A binder to this HNH domain-containing protein faced a problem of mixed chemistry. Helices at the site displayed tyrosine, valine and cysteine side chains among charged glutamates, while the adjoining loops carried methionines, an asparagine, neighbouring aspartates and a lysine. Covering such a surface meant burying its nonpolar parts without depriving the polar groups of water or hydrogen-bond partners.

The target sequence was: MTFRNKKLLDIARGQACVMCGNQDDTVVAAHSNLLEHGKGRGLKAHDGMHAWLCYVCHTEYDQGNKMDKAERREYILTAICKTYMELWNKELIGVK

The binder was a nanobody (VHH) with this starting sequence: QVQLQESGGGLVQAGGSLRLSCAASGSTSGIVASGWYRQAPGKEREFVAAIIDSGNTKYADSVKGRFTISRDNAKNTVYLQMNSLKPEDTAVYYCAVHVYRRYMPIYWGQGTQVTVSS

All structures and binding effects described here were predicted by computation, and none was measured. Residues are numbered sequentially along each chain, without an antibody numbering scheme. Each variant was made from, and compared with, the best binder so far, called the parent sequence.

The mutation p.His98Tyr replaced a CDR3 histidine that lay against the target's Cys20 and Val56. The modelled interaction became weaker, and histidine stayed. Tyrosine kept both contacts and hydrogen-bonded to target Asn22, but the binder lost its salt bridge and backbone hydrogen bond to target Lys66. The larger ring may have displaced the binder enough to strain those links.

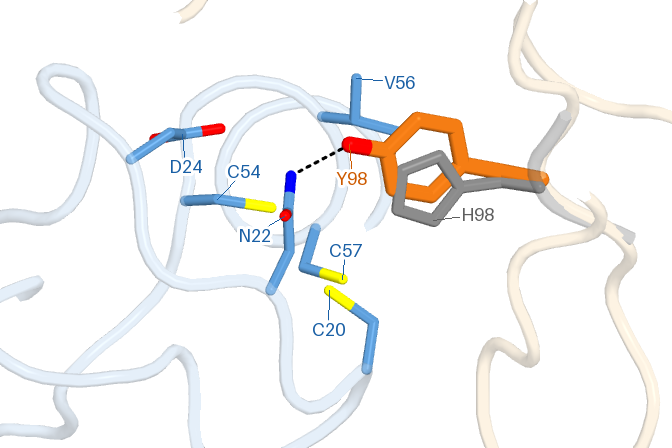
The p.His98Tyr site is shown with the old side chain in gray, the new one in orange, and target Cys20, Asn22 and Val56 among the residues in blue. The close-ups each come from a single predicted structure, whose polar contacts are dashed; the discussion ignores those that don't recur across predictions.

In CDR2, p.Asp53Gly removed the carboxylate that paired with target Lys66. The modelled interaction was essentially unchanged, and the parent sequence was retained. Glycine made no lasting contact, so the salt bridge probably contributed little, as often happens when water competes for both charges.

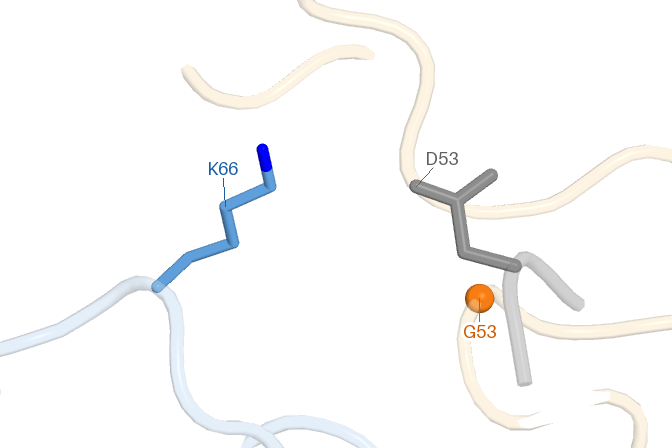
The p.Asp53Gly site is shown beside target Lys66.

One variant combined p.Ala33Leu, at a CDR1 alanine resting on target Val56, with p.Asn56Gln, at a CDR2 asparagine that grazed target Tyr55 and Gln63. It was rejected with a far weaker modelled interaction. No reliable binding geometry emerged. Leucine may have been too bulky for the alanine's place, but neither mutation was tested alone.

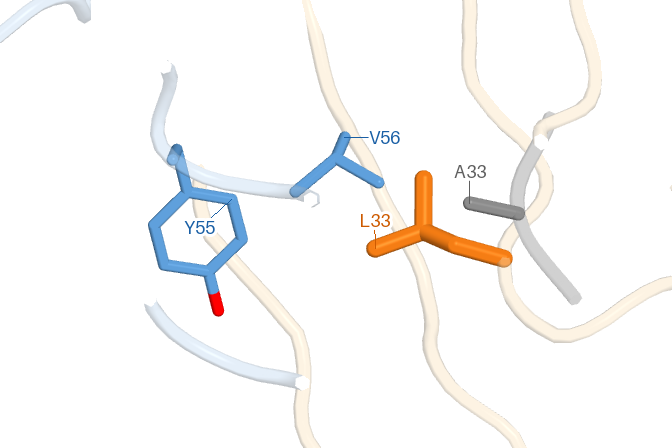
The p.Ala33Leu site is shown with target Tyr55 and Val56.

Larger aromatic groups arrived with p.Ile52Phe and p.Tyr100Trp. The CDR2 isoleucine had touched target Thr59, while the CDR3 tyrosine had lain along target Lys66 and hydrogen-bonded to its backbone and to target Glu71. The modelled interaction grew stronger, and both mutations entered the parent sequence. Phenylalanine spread across target Tyr55, Val56 and Thr59, and tryptophan met target Lys66 and Met67 without the former hydrogen bonds. The binder's framework Arg45 also engaged target Asn22, Asp24 and Asp25. Broader packing plausibly helped, although this variant could not apportion the gain.

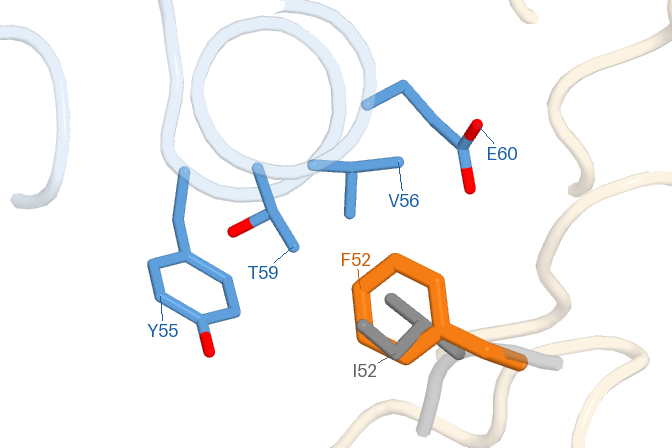
The p.Ile52Phe site is shown with target Tyr55, Val56, Thr59 and Glu60.

In CDR3, p.Arg102Ser removed an arginine paired with target Glu74, and p.Tyr103Phe took the hydroxyl from a ring touching target Met19, Thr78 and Lys82. Together they weakened the modelled interaction and were dropped. Serine found no steady partner, and phenylalanine no longer reached Lys82. Either loss could have been responsible.

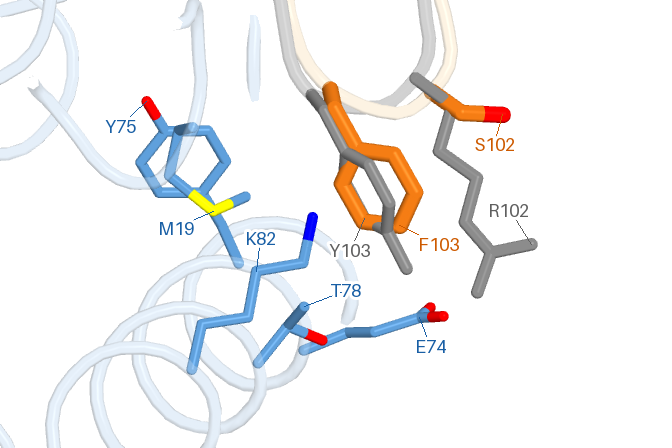
The p.Tyr103Phe and p.Arg102Ser sites are shown with target Met19, Glu74, Thr78 and Lys82.

The CDR2 pair p.Thr57Met and p.Lys58His replaced a threonine with no persistent target contact and a lysine lying against target Tyr55. A stronger modelled interaction resulted, and both were carried forward. Methionine likewise had no regular partner, and histidine remained on Tyr55. An imidazole might suit that aromatic neighbour better than a flexible lysine, but the contacts did not explain the gain.

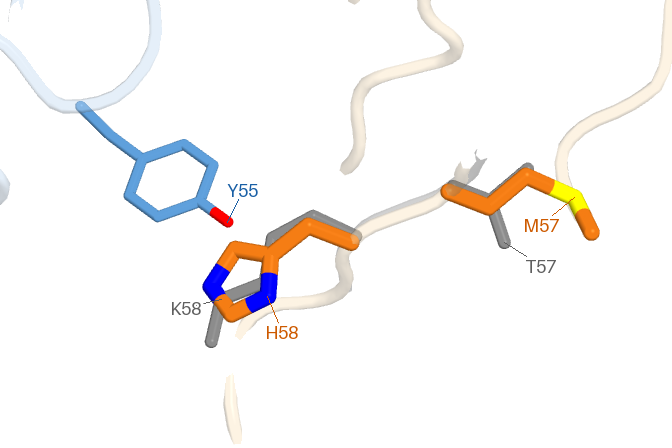
The p.Lys58His and p.Thr57Met sites are shown with target Tyr55.

With p.Pro105Arg, CDR3 gave up a proline that only brushed target Cys20. The modelled interaction strengthened, and this variant became the parent sequence. Arginine itself held no steady contact. Elsewhere, binder Trp100 gained a hydrogen bond to the backbone of target Lys66 and binder Ala33 returned to target Val56, while binder Arg102 lost its salt bridge. The benefit was probably indirect, perhaps because the loop could settle differently without proline's constraint.

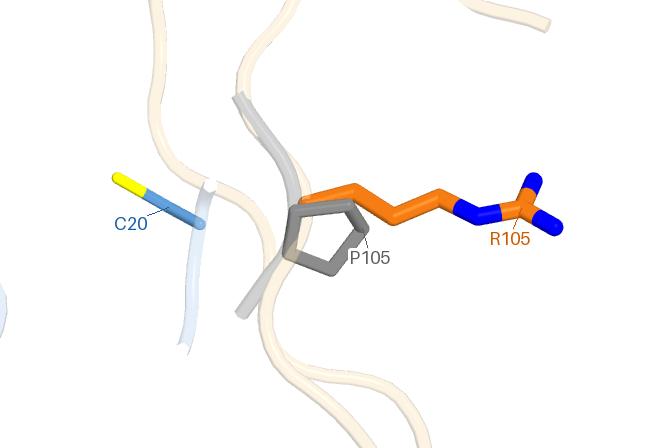
The p.Pro105Arg site is shown near target Cys20.

The reversion p.His58Lys, at the contact with target Tyr55, was paired with p.His98Tyr, at the contact with target Cys20 and Val56. The modelled interaction became much weaker, so both histidines stayed. Lysine still touched Tyr55, and tyrosine added target Cys54, Cys57 and a hydrogen bond to Asn22. Other binder residues lost packing on target Val56, Asp24 and Asp25, again suggesting that room for tyrosine came at a cost, though lysine may have shared the blame.

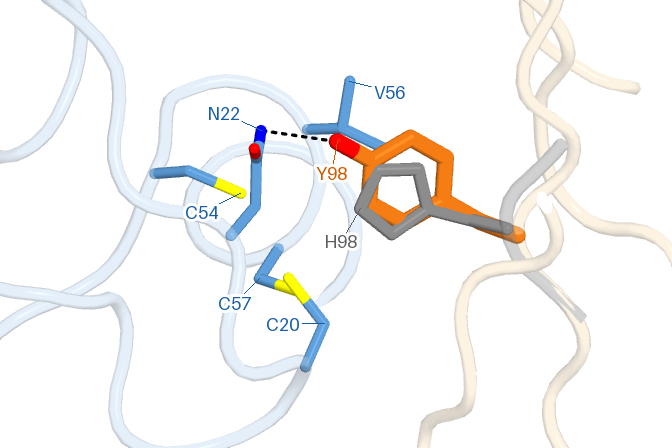
The p.His98Tyr site is shown with target Cys20, Asn22, Cys54, Val56 and Cys57.

The mutation p.Ile106Leu moved the branch point of a CDR3 side chain resting on target Cys20 and Asn22. The modelled interaction held about level, and isoleucine was kept. Leucine made the same contacts, suggesting that either aliphatic shape could serve.

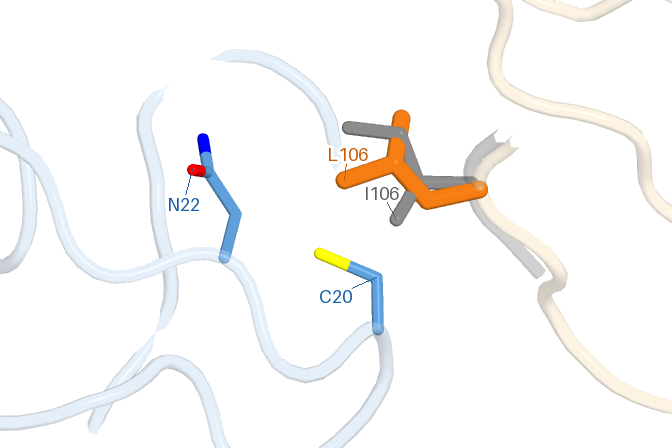
The p.Ile106Leu site is shown with target Cys20 and Asn22.

The same isoleucine was exchanged in p.Ile106Asp, while p.His58Gln replaced the ring against target Tyr55. This pair greatly weakened the modelled interaction and was discarded. The binder could not be placed with confidence. Burying a carboxylate near target Cys20 would probably be costly, but its effect could not be separated from that of glutamine.

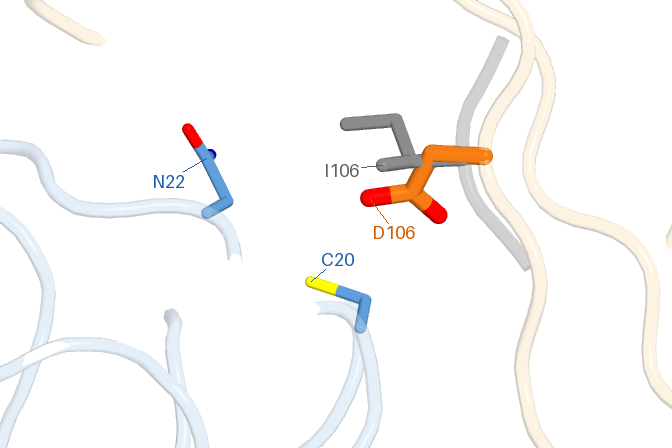
The p.Ile106Asp site is shown with target Cys20 and Asn22.

Another variant joined p.Val32Tyr, enlarging a CDR1 residue that touched target Glu60, to p.His98Val, shrinking the residue on target Cys20 and Val56. Its modelled interaction was far weaker, and the parent sequence stood. The geometry was too uncertain to assign contacts. Crowding by tyrosine and loss of the histidine's fit were both possible causes.

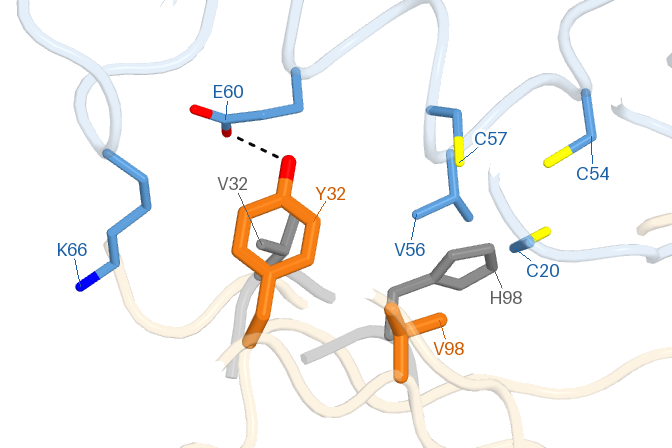
The p.Val32Tyr and p.His98Val sites are shown with target Cys20, Val56, Glu60 and Lys66.

The mutation p.Ala50Leu, at a CDR2 alanine just within reach of target Val56, accompanied p.His98Lys, at the histidine on target Cys20 and Val56. The modelled interaction weakened sharply, and neither was adopted. No dependable arrangement of the complex was found. Added bulk or a partly buried charge might have disrupted the fit around Val56.

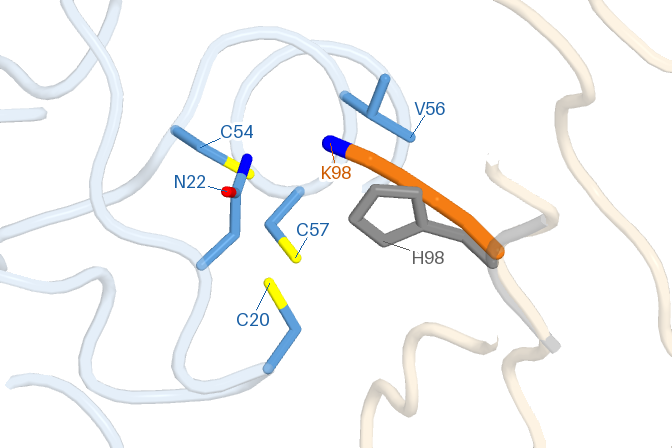
The p.His98Lys site, with the variant laid onto the earlier design's pose, is shown with target Cys20, Asn22 and Val56.

On its own, p.Phe52Leu removed the ring spanning target Tyr55, Val56 and Thr59. The result was a weaker modelled interaction, and phenylalanine remained. Leucine reached Tyr55 and Thr59 but missed Val56, and some contacts with target Asn22 and Asp24 passed from binder Arg45 to binder Tyr37. The smaller side chain apparently covered the helix less well.

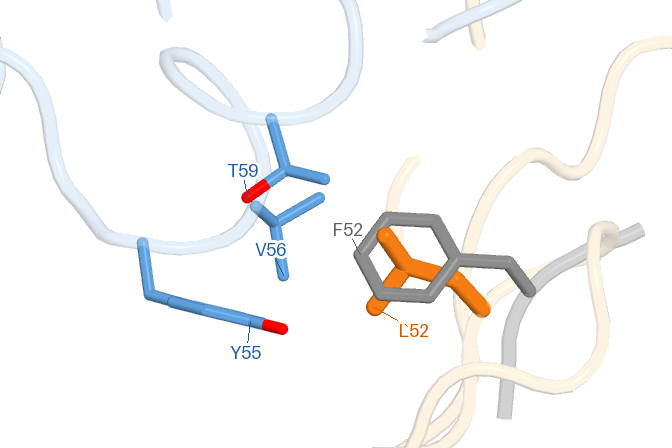
The p.Phe52Leu site is shown with target Tyr55, Val56 and Thr59.

The reversion p.Trp100Tyr replaced a residue that by then touched target Lys66, Met67, Glu71 and Tyr75 and hydrogen-bonded to the Lys66 backbone. Little changed in the strength of the modelled interaction, and tryptophan stayed. Tyrosine kept only the packing on Lys66 and Met67, while binder Ile31 gained a backbone hydrogen bond to Lys66. The packing common to both rings may have been sufficient.

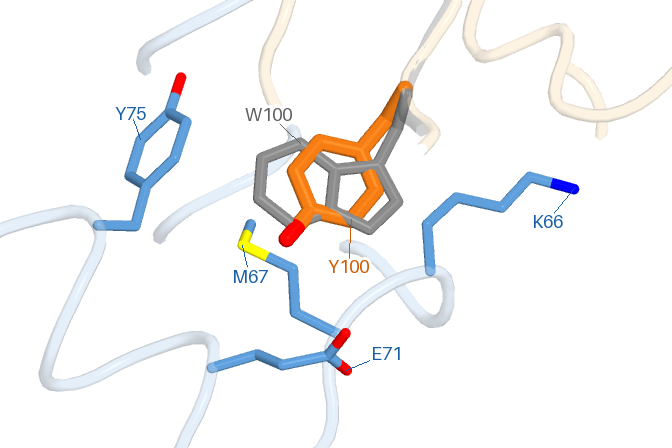
The p.Trp100Tyr site is shown with target Lys66, Met67, Glu71 and Tyr75.

The reversion p.Phe52Ile put the starting residue back in place of the ring on target Tyr55, Val56 and Thr59. It made the modelled interaction far weaker and was rejected. Isoleucine touched the same residues, but binder Glu44 and Arg45 lost contacts with the target's Asp24 and Asp25 loop. A broad ring probably seated the binder in a way that a branched chain could not. Taken with the neutral reversion at binder position 100, this pointed to phenylalanine as the main source of their earlier joint gain.

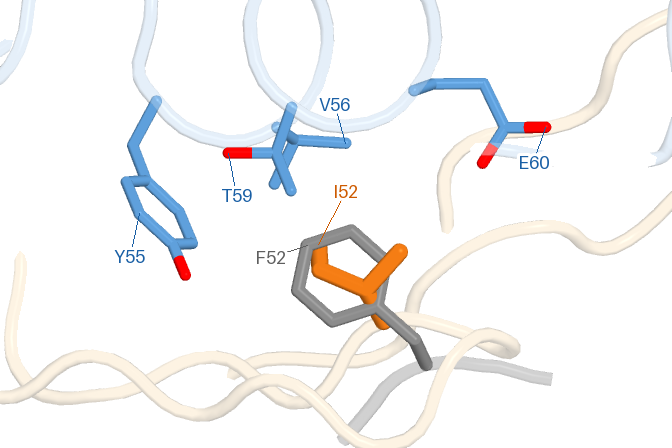
The p.Phe52Ile site is shown with target Tyr55, Val56, Thr59 and Glu60.

The pair p.His58Trp and p.Ile106Gln enlarged the ring on target Tyr55 and introduced an amide where isoleucine met target Cys20 and Asn22. A much weaker modelled interaction followed, leaving the parent sequence in place. Tryptophan reached target Thr26 as well as Tyr55, whereas glutamine kept Asn22 but lost Cys20. Lost nonpolar packing or an oversized ring could each have contributed.

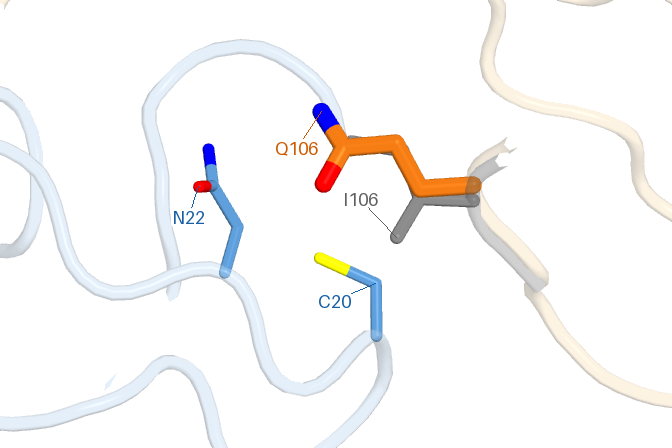
The p.Ile106Gln site is shown with target Cys20 and Asn22.

In CDR3, p.Met104Leu altered a side chain lodged among target Met19, Cys57, Glu60 and Tyr75. The modelled interaction became far weaker, and methionine was retained. Leucine kept the other contacts but missed Met19, and binder Trp100 lost its hydrogen bond to target Lys66. The space seemed to require methionine's reach and flexibility as well as its nonpolar character.

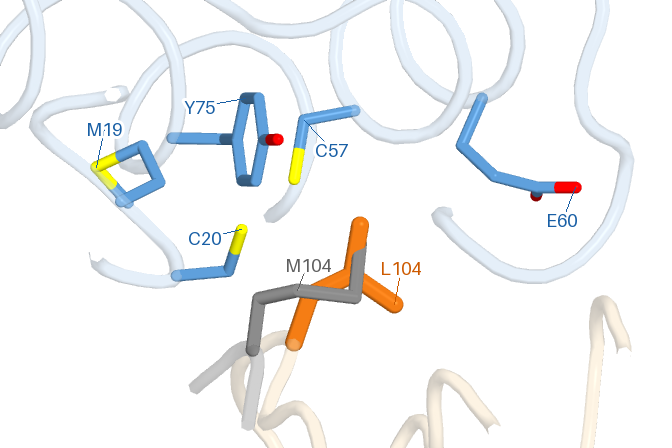
The p.Met104Leu site is shown with target Met19, Cys57, Glu60 and Tyr75.

Tested alone, p.Ala50Leu enlarged the alanine that skimmed target Val56. The modelled interaction weakened greatly, and alanine stayed. Leucine now packed against Val56, but the binder's Val32, Glu44 and Arg45 lost contacts with target Glu60, Asp25 and Asn22, respectively. The added bulk probably acted as a wedge. This mutation could thus have accounted for the earlier result with p.His98Lys, leaving the lysine's own effect unknown.

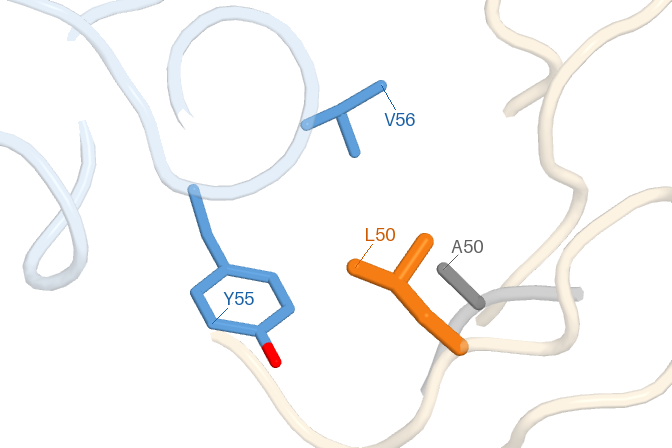
The p.Ala50Leu site is shown with target Tyr55 and Val56.

The best design overall carried p.Ile52Phe, p.Thr57Met, p.Lys58His, p.Tyr100Trp and p.Pro105Arg. Its modelled interaction was far stronger than that of the starting nanobody, and its interface was predicted with confidence.

Its sequence was: QVQLQESGGGLVQAGGSLRLSCAASGSTSGIVASGWYRQAPGKEREFVAAIFDSGNMHYADSVKGRFTISRDNAKNTVYLQMNSLKPEDTAVYYCAVHVWRRYMRIYWGQGTQVTVSS

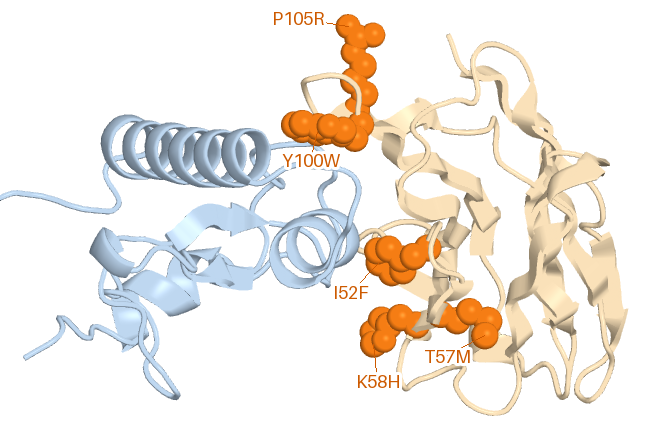
The whole final complex is shown with the target in pale blue, the binder in pale orange, and side chains that differ from the start as orange spheres.

The predictions favored a binder closely fitted to the target helix around Val56 and the neighbouring Met19 and Cys20. The clearest preferences in the binder were an aromatic phenylalanine at 52, a flexible, unbranched methionine at 104, a small alanine at 50, and histidine over tyrosine at 98. Either isoleucine or leucine served at 106, and either tryptophan or tyrosine at 100, against target Lys66 and Met67. Arginine was favored over proline at binder position 105, apparently indirectly. Support for the binder's Ala33, Met57, His58, Arg102 and Tyr103 was less certain because it came only from paired mutations.

Binder framework residues 44 to 47 completed the interface along the target loop from Asn22 to Thr26, and several variants with weaker predicted binding lost contacts there, whereas the salt bridge from binder Asp53 appeared dispensable. The predictions argued against extra bulk at binder positions 50 and 98, branched aliphatic replacements at 52 and 104 and, more tentatively, polar or charged groups at 106. A new local contact was no assurance of stronger predicted binding when the rest of the interface shifted around it.